An aspartate on a β-strand, surrounded by loops, marks one end of the binding site on our target, a CheY-like chemotaxis protein from Stella. Beside it runs a largely hydrophobic surface, bordered by further acidic side chains. The binder is a 92-residue minibinder that lays two helices across this site. Every structure and every effect on binding described here is a computational prediction, not a measurement.

Target sequence: MNGGDGQGLRVLLLEDEALVAMLMEDMLTDLGCVPVGPFAELAEAQAFVRANPQGMDAAIIDINVAGYPSYPLAQMLKETNVPFAFSTGYDVSGIEPEWRQYPWLRKPFMMPDLEQVLATLRSSVPA

Starting binder: DDEEEIRRHLLRYERLFEKAEEKMERLIEEFVRFIIEFLESLEDDDDDDGDDDEEKEEMRKELEKYLRRLFKVITALVMLRMQMEYVLEENQ

Computed backbone of the complex, before any changes:
């Protein structure tokens, strides 16, 4: 961990598949990050961000949660200057044009893929 | 120390893989049962007092929900397998 990984970076995780959430939490912890959540419901994540706008340094948010797009949360994170990446899976065909400029992880992904996205998000964290 | 941490991860991944397999089996069973029920409703069209497009649309939405759930578990299984292989390769 002395290699300057995501040490101490608080990462909000929105993921409605419990198995994926547990694996990602494990991966984040291995990289020295502090998982926030994980949240399985869009409304819970939104409530957390509203109540704790400084409670996270970055976020990784599933683009589709329980059949609903997560863009409302992405909008909140954008407005509070929290860098984030989308995660996508087999059940999502694409990202809507206005959101394509943000980093993303295509599930399934491996530890190096996650590490690369975290490095991108870390470089965007305000000093 | 890293070796002990790696062993803990492999054990956790094995347990997660077992849970994912159980969830997949249950979802496949539910999915198959739903499909059989849907096909039986089509076979009874002559006796069906409901040519209700609303009922068919609700069944379509329910099928989409099952497919979405199934794909998410498949994704989890693939991620678990890939991560386990990655950790094993790092231990070579």
């Amino acid at each position: 961990m002395n290699g300057g990984d995501g040490q101490g970076l608080r990462v909000l995780l929105l993921e409605d598949e419990a198995l994926v959430a547990m694996l990602m939490e494990d991966m984040l912890t291995d990289l020295g990050c502090v998982p926030v959540g994980p949240f399985a419901e869009l409304a819970e994540a939104q409530a957390f961000v509203r109540a704790n706008p400084q409670g996270m340094d970055a976020a990784i948010i599933d683009i589709n949660v329980a059949g609903y797009p997560s863009y409302p949360l992405a909008q909140m994170l954008k407005e509070t200057n929290v860098p984030f990446a989308f995660s996508t899976g087999y059940d999502v065909s694409g990202i809507e044009p206005e959101w394509r400029q943000y980093p993303w992880l295509r599930k399934p992904f491996m530890m190096p893929d996650l590490e690369q996205v975290l490095a991108t998000l870390r470089s965007s964290v305000p000093a | 120390d890293d070796e002990e941490e790696i062993r803990r991860h492999l054990l956790r991944y094995e347990r997660l893989f077992e849970k994912a397999e159980e969830k997949m089996e249950r979802l496949i069973e539910e999915f198959v049962r739903f499909i059989i029920e849907f096909l039986e409703s089509l076979e009874d069209d002559d006796d069906d007092d409901g040519d209700d497009d609303e009922e068919k649309e609700e069944m379509r939405k329910e099928l989409e929900k099952y497919l979405r759930r199934l794909f998410k578990v498949i994704t989890a299984l693939v991620m678990l397998r890939m991560q386990m292989e990655y950790v094993l390769e790092e231990n070579q």

The binder's first helix faces target M22, L23, D26 and D30. Its second runs from the acidic cluster of target D16, E17 and D62 toward the segment from K107 to P112. All mutations are in the binder. Each mutant is built on and compared with the reference, the best design so far, which at first is the starting binder.

## Mutant 1

For binding to the target, K23R/R68Q/L80W is predicted to be very harmful. In the reference, binder K23 pairs with target E17, R68 rests against target G67, and L80 packs on target L23. The mutant has no reliable placement, so its contacts are unknown. Arginine preserves the charge at 23, whereas tryptophan may overfill the space at 80.

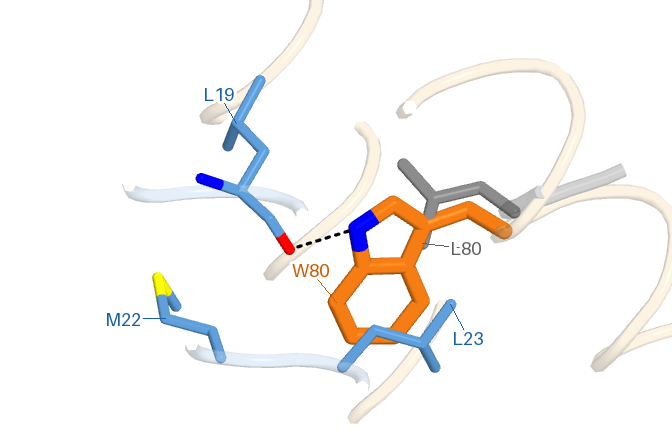
L80W beside target L19, M22 and L23, with the old side chain gray, the new one orange and target residues blue. Throughout, dashed lines are the polar contacts of just the one model drawn; the discussion ignores those that don't recur across predictions.

## Mutant 2

The complex formed with R12K/T75I/V78I is likely about as tight as with the reference. Lysine at 12 keeps the salt bridge to target D26, and isoleucine at 78 packs on target P108 as valine did. Position 75 trades target Y90 for P108 while retaining K107. Contacts are mostly preserved or exchanged, and the mutations are not kept.

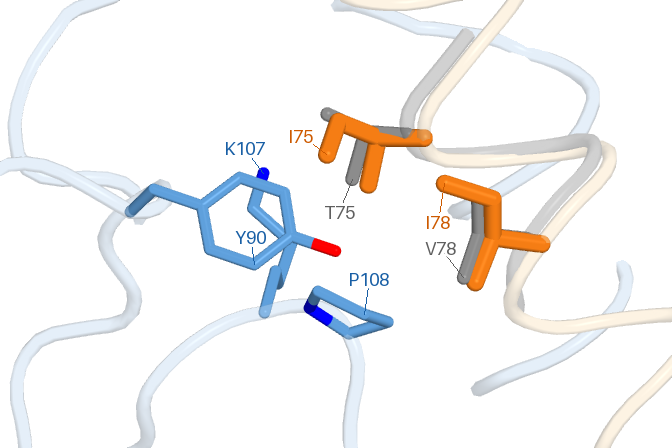
T75I and V78I with target Y90, K107 and P108.

## Mutant 3

Against the reference, E5Y/F71I/K72F likely loses on binding by a wide margin, and no dependable complex emerges. Binder E5 lay unfavorably near target D30, and F71 only grazed target Y90 and D91. K72, however, formed salt bridges with target D16 and D62 and a hydrogen bond to the N64 backbone. A phenylalanine side chain can do neither, which makes K72F the leading suspect.

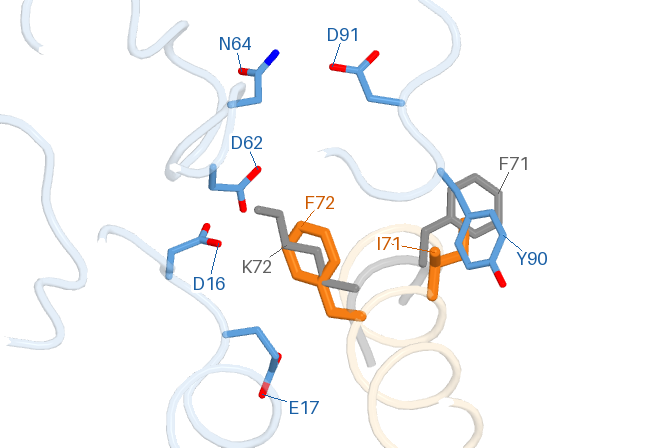
K72F and F71I with target D16, E17, D62, N64, Y90 and D91.

## Mutant 4

R68T/A76W/M82F is predicted to do great harm to binding, leaving the binder's position uncertain. Besides shortening the side chain against target G67, it puts rings in place of A76, on target L19, and M82, on target P108, F109 and M110. Rigid aromatics may fit poorly where a methyl group and a flexible chain sat, though their effects cannot be separated.

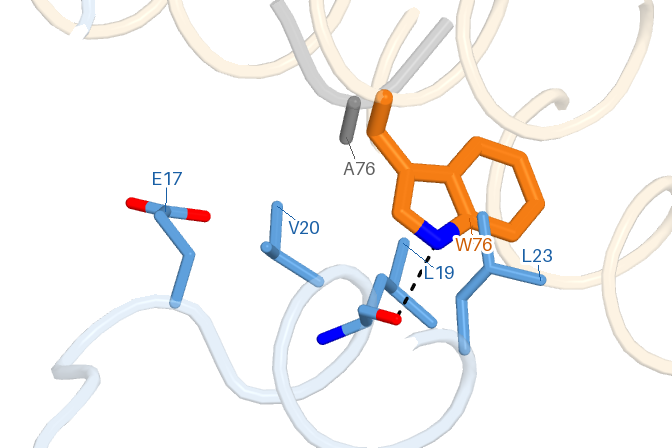
A76W with target E17, L19, V20 and L23.

## Mutant 5

The binder bearing R12Y/R68N/Y86I likely forms a looser complex than the reference, with no trustworthy geometry. Tyrosine at 12 cannot form the salt bridge to target D26, and asparagine has less reach toward target G67. Isoleucine replaces the ring that covered target M110, M111 and P112. Any of these could contribute.

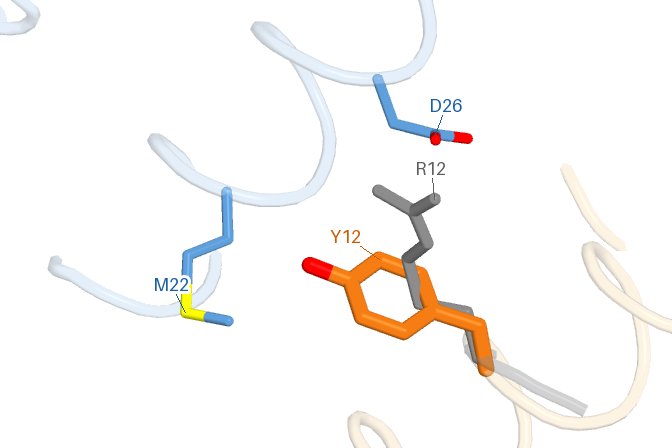
R12Y with target M22 and D26, the mutant laid onto the reference pose.

## Mutant 6

Against the reference, R68K/V78L/M79V likely loses heavily on binding, and its placement is unresolved. The mutations at 68 and 78, facing target G67 and P108, are chemically mild. Binder M79, by contrast, reached among target V20, L23, K107, P108 and F109. Short, branched valine probably cannot fill that pocket.

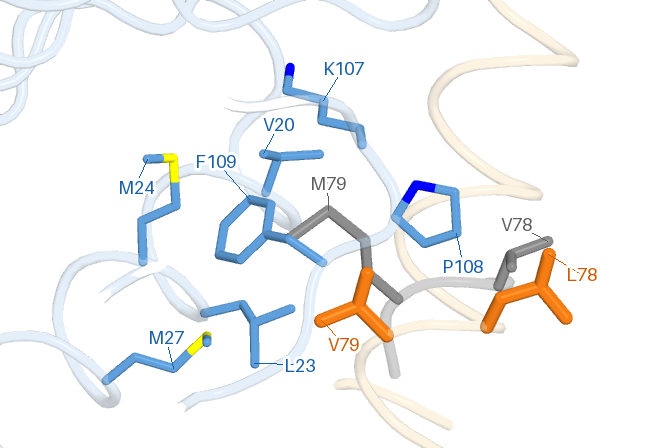
M79V and V78L with target V20, L23, K107, P108 and F109.

## Mutant 7

For binding to the target, H9K/T75I/A76L is predicted to be beneficial. At 9, hydrogen bonds to target D26 and D30 give way to a salt bridge with D30, and binder E5 no longer lies close to that like charge. I75 packs on target G89, K107 and P108. L76 adds target V20 to its contact with L19, while binder M79 loses V20 and K72 stops packing on target D16.

Since T75I also appeared in the neutral mutant 2, better charge pairing at 9 is an attractive, though unproven, explanation. This mutant becomes the reference.

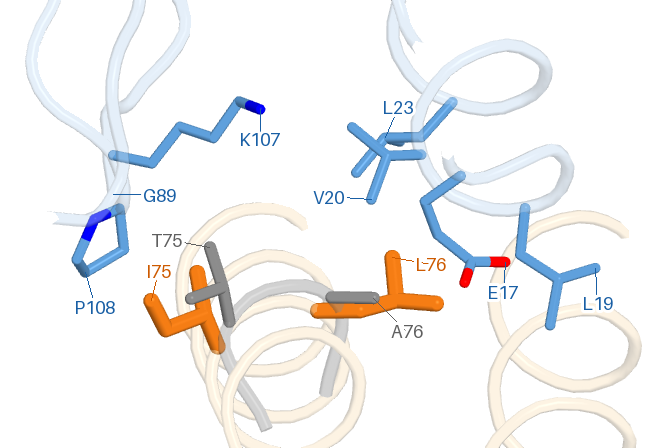
T75I and A76L with target L19, V20, G89, K107 and P108.

## Mutant 8

The complex with K72L/I75L/Y86H is likely far looser than with the reference. L72 loses the salt bridge to target D16, H86 lets go of target M110, M111 and P112, and L75 retains only target P108. Binder L76, V78 and M79 also lose packing. The second helix appears to have lost its hold at both ends of the site.

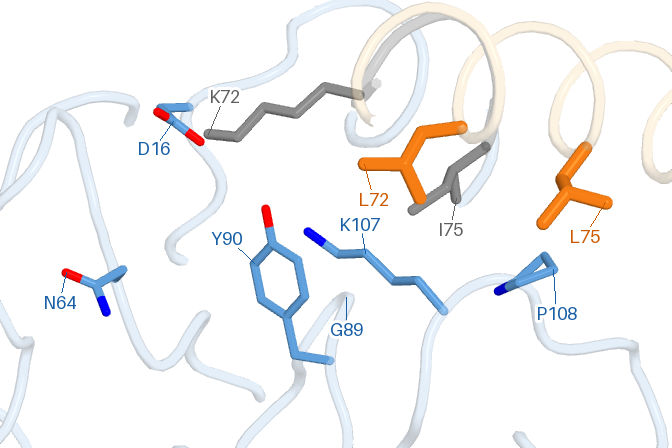
I75L and K72L with target D16, N64, G89, Y90, K107 and P108.

## Mutant 9

Against the reference, Y13M/L76F/V78L likely ties on binding and is not kept. M13 gives up the tyrosine's packing on target L23 and D26 and its hydrogen bond to D26. F76 extends to target L23, perhaps compensating, and L78 stays on target P108. Position 76 can thus accept a ring, and the tolerance of V78L here points toward M79V as the trouble in mutant 6.

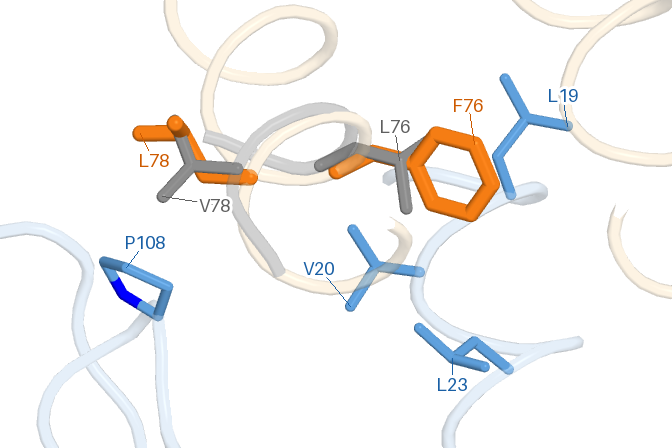
L76F and V78L with target L19, V20, L23 and P108.

## Mutant 10

L16M/K61F/V78I is predicted to benefit binding, and it becomes the reference. Binder M16 keeps the leucine's contact with target M22 and also reaches L23, as suits a long, flexible side chain on a hydrophobic surface. I78 remains on target P108. Position 61 makes no lasting target contact before or after, so the contacts cannot account for any effect it has.

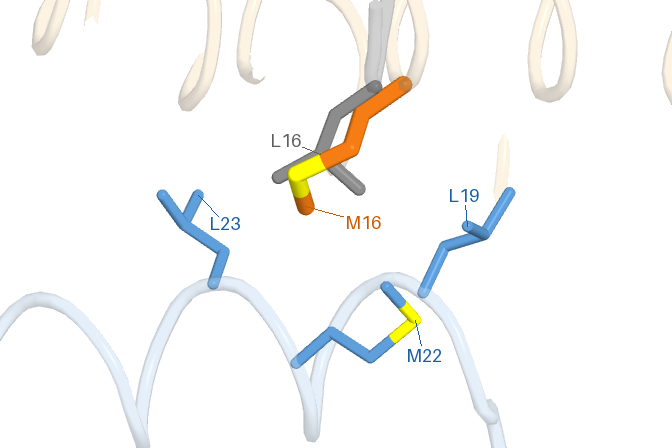
L16M with target L19, M22 and L23.

## Mutant 11

With L76N/I78F/L80K, the complex is likely much looser than with the reference, and no convincing arrangement is found. The two leucines packed on target L19, V20 and L23. Burying an amide and a charge there would cost their hydration with little in return. The larger ring at 78, facing target P108, may add to the difficulty.

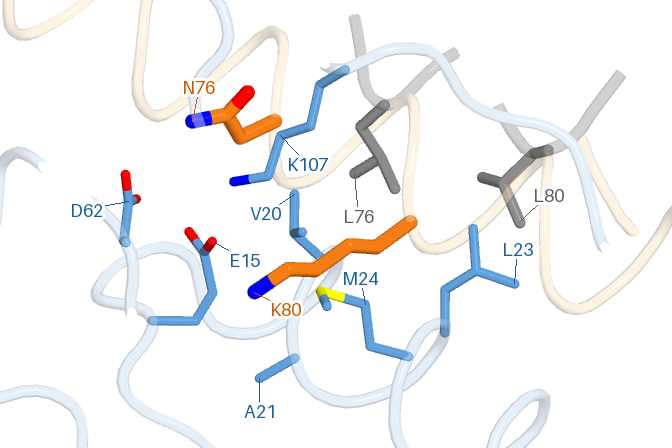
L76N and L80K with target V20, L23, M24 and K107, the mutant laid onto the reference pose.

## Mutant 12

Against the reference, R12K/R26A/F71E likely ties on binding. K12 maintains the salt bridge to target D26, and binder position 26 has no persistent target contact in either form. F71 packed on target G89 and Y90; glutamate still packs on Y90 and hydrogen-bonds to its backbone. A polar contact apparently can stand in for the ring. The reference stays.

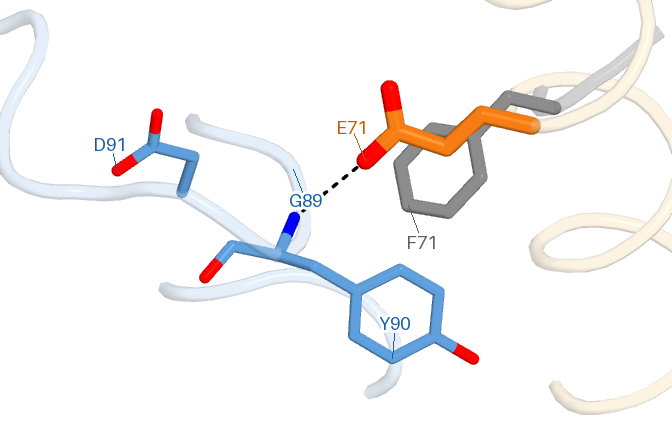
F71E with target G89, Y90 and D91.

## Mutant 13

For binding to the target, M16V/A20V/R69G is predicted to be harmful. Binder V16 touches target L19 and M22 but no longer L23. Binder position 20 still only brushes target L19, and G69 gives up a slight contact with target E17.

Elsewhere, binder K19 leaves target L19, and binder K23 and K72 lose salt bridges to target E17 and E15. Valine and glycine both favor helices less than the residues they replace, so a small structural shift may be responsible.

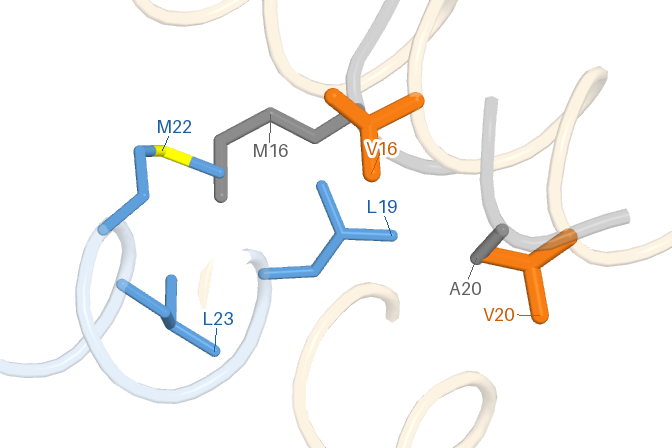
M16V and A20V with target L19, M22 and L23.

## Mutant 14

The complex with R12K/R68Q/F71E is likely no different in strength from the reference complex, and the mutant is set aside. K12 again pairs with target D26. Position 68, already marginal, now only skims target Y90, and E71 lightly touches target G89 and Y90. The tolerance of R68Q suggests that mutant 1 suffered from its other mutations.

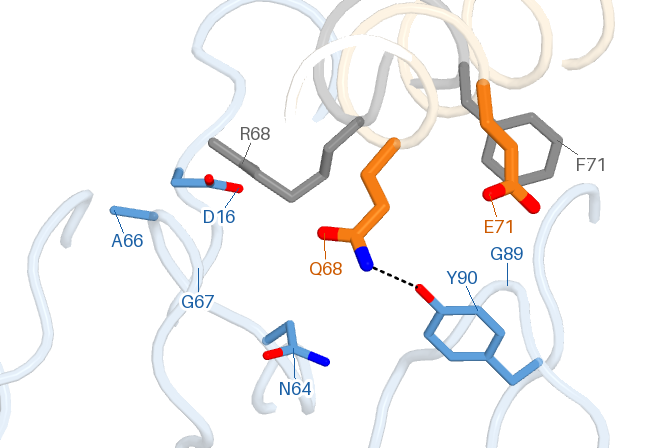
R68Q and F71E with target N64, G67, G89 and Y90.

## Mutant 15

Against the reference, R12K/I36A/F71H likely ties on binding and is not adopted. H71 preserves the packing on target G89 and Y90 and adds a hydrogen bond to Y90, while binder Y86 loses target P112. K12 holds its salt bridge, and position 36 stays clear of the target. Position 71 again appears permissive.

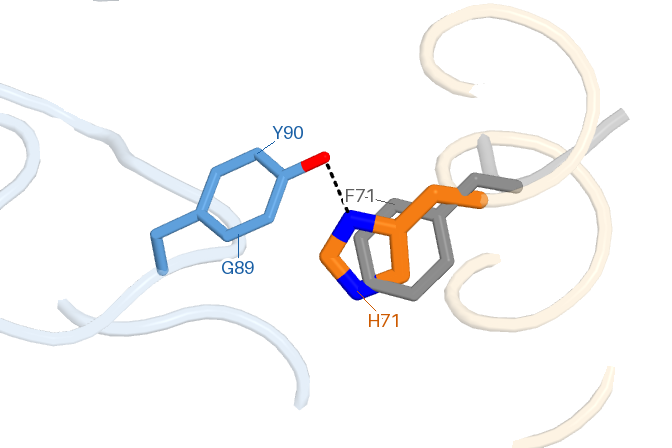
F71H with target G89 and Y90.

## Mutant 16

A20G/G50L/L76A is predicted to be beneficial for binding, and it becomes the reference. Restoring alanine at 76 keeps target L19 but releases V20, which binder M79 regains. Binder R68 settles on target G67, while K19 loses target L19 and K72 loses target E15.

Binder G20 only grazes target L19, as alanine did, and loop position 50 remains out of contact. The smaller residue at 76 may let M79 seat better, but these mixed changes do not clearly explain the gain.

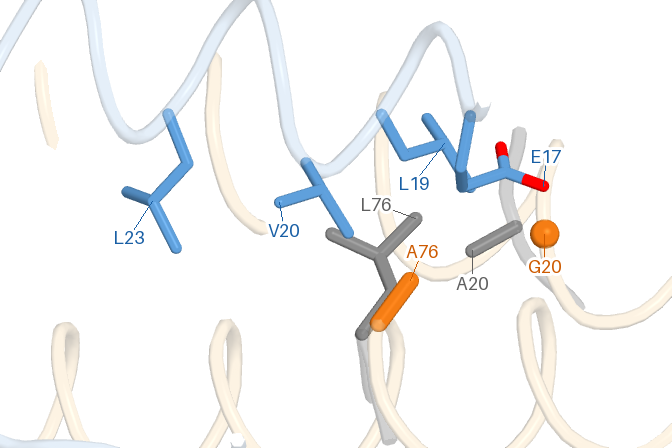
L76A and A20G with target E17, L19, V20 and L23.

## Mutant 17

The complex with K72F/M79D/L80M is likely far looser than with the reference, and its geometry is undetermined. The mutant removes the positive charge facing target D16 and D62 and puts a negative one into the largely hydrophobic pocket of target V20, L23 and F109. Either could be costly enough to mask the milder L80M, beside target L23.

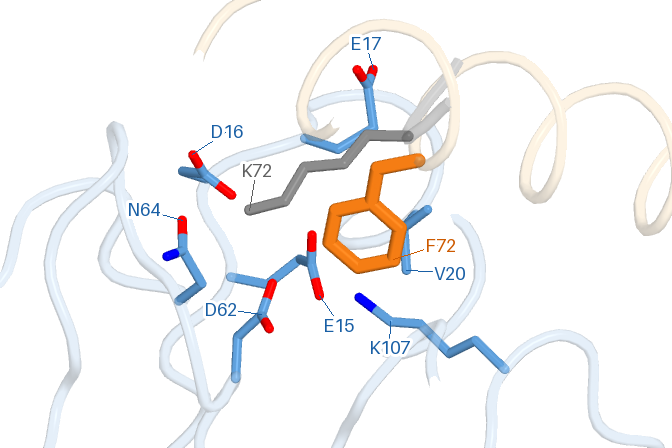
K72F with target D16, E17, D62 and N64, the mutant laid onto the reference pose.

## Mutant 18

Against the reference, K72R/I78T/L80N likely loses badly on binding, with no credible placement. Arginine retains the charge, but its broad guanidinium group may not fit where lysine meets target D16, D62 and the N64 backbone. T78 and N80 also make the contacts with target P108 and L23 more polar, so arginine cannot be judged alone.

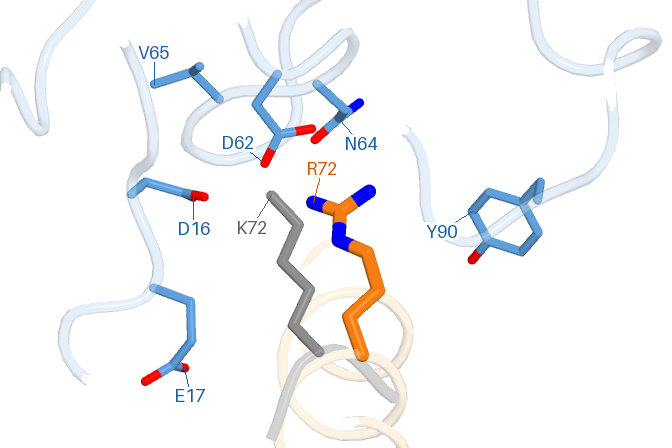
K72R with target D16, E17, D62 and N64, the mutant laid onto the reference pose.

## Mutant 19

For binding to the target, Y13N/M79A/M82L is predicted to be very harmful, and the binder adopts no assured position. N13 is much shorter than the tyrosine that met target L23 and D26, and L82 changes the shape presented to target P108, F109 and M110. Because losing Y13 was tolerated in mutant 9, emptying the pocket at 79 is the more probable cause.

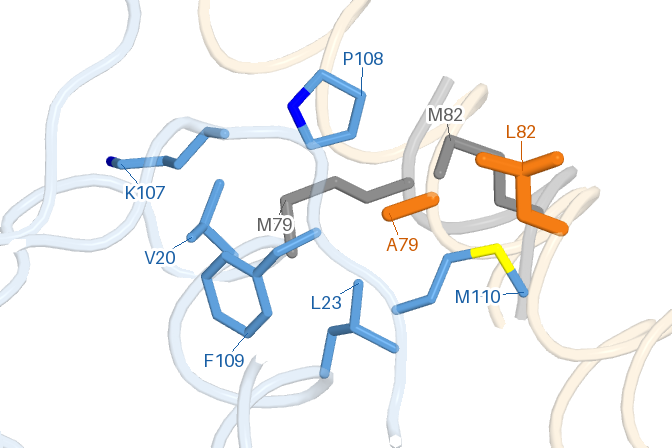
M79A and M82L with target V20, L23, K107, P108, F109 and M110.

## What the target asks of a binder

The best design is mutant 16, which carries H9K/L16M/A20G/G50L/K61F/T75I/V78I relative to the start. It is predicted to bind far better than the starting binder, with a confidently modelled interface.

Final binder: DDEEEIRRKLLRYERMFEKGEEKMERLIEEFVRFIIEFLESLEDDDDDDLDDDEEKEEMRFELEKYLRRLFKVIIALIMLRMQMEYVLEENQ

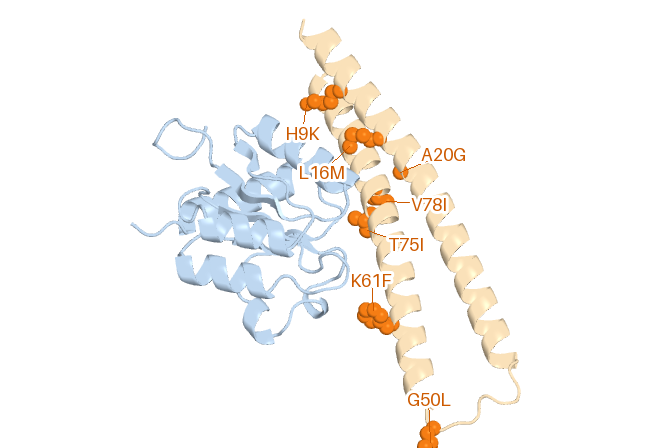
The whole final complex, with the target pale blue, the binder pale orange and side chains that differ from the start as orange spheres.

The predictions favor a hydrophobic core flanked by positive charges. On the binder's second helix, K72 engages target D16, D62 and the N64 backbone, M79 fills the pocket between target V20, L23 and F109, and L80 covers target L23. M82 and Y86 extend the interface along target P108 to P112. Every mutant altering one of these binder positions is predicted to bind worse, although each carries other mutations too.

Around this core, the predictions favor isoleucine at 75 and 78, against target K107 and P108, and alanine at 76, where leucine and phenylalanine are also accommodated. On the first helix they favor methionine at 16 against target L19, M22 and L23, and basic residues at 9, 12 and 23 opposite target D30, D26 and E17. Lysine or arginine serves at 12, and positions 13, 68 and 71 allow some variation.

The changes to avoid, on these predictions, are replacing the lysine at 72, shortening the methionine at 79, placing tryptophan at 76 or 80, and bringing polar or charged side chains into the hydrophobic contacts at 76, 78, 79 and 80.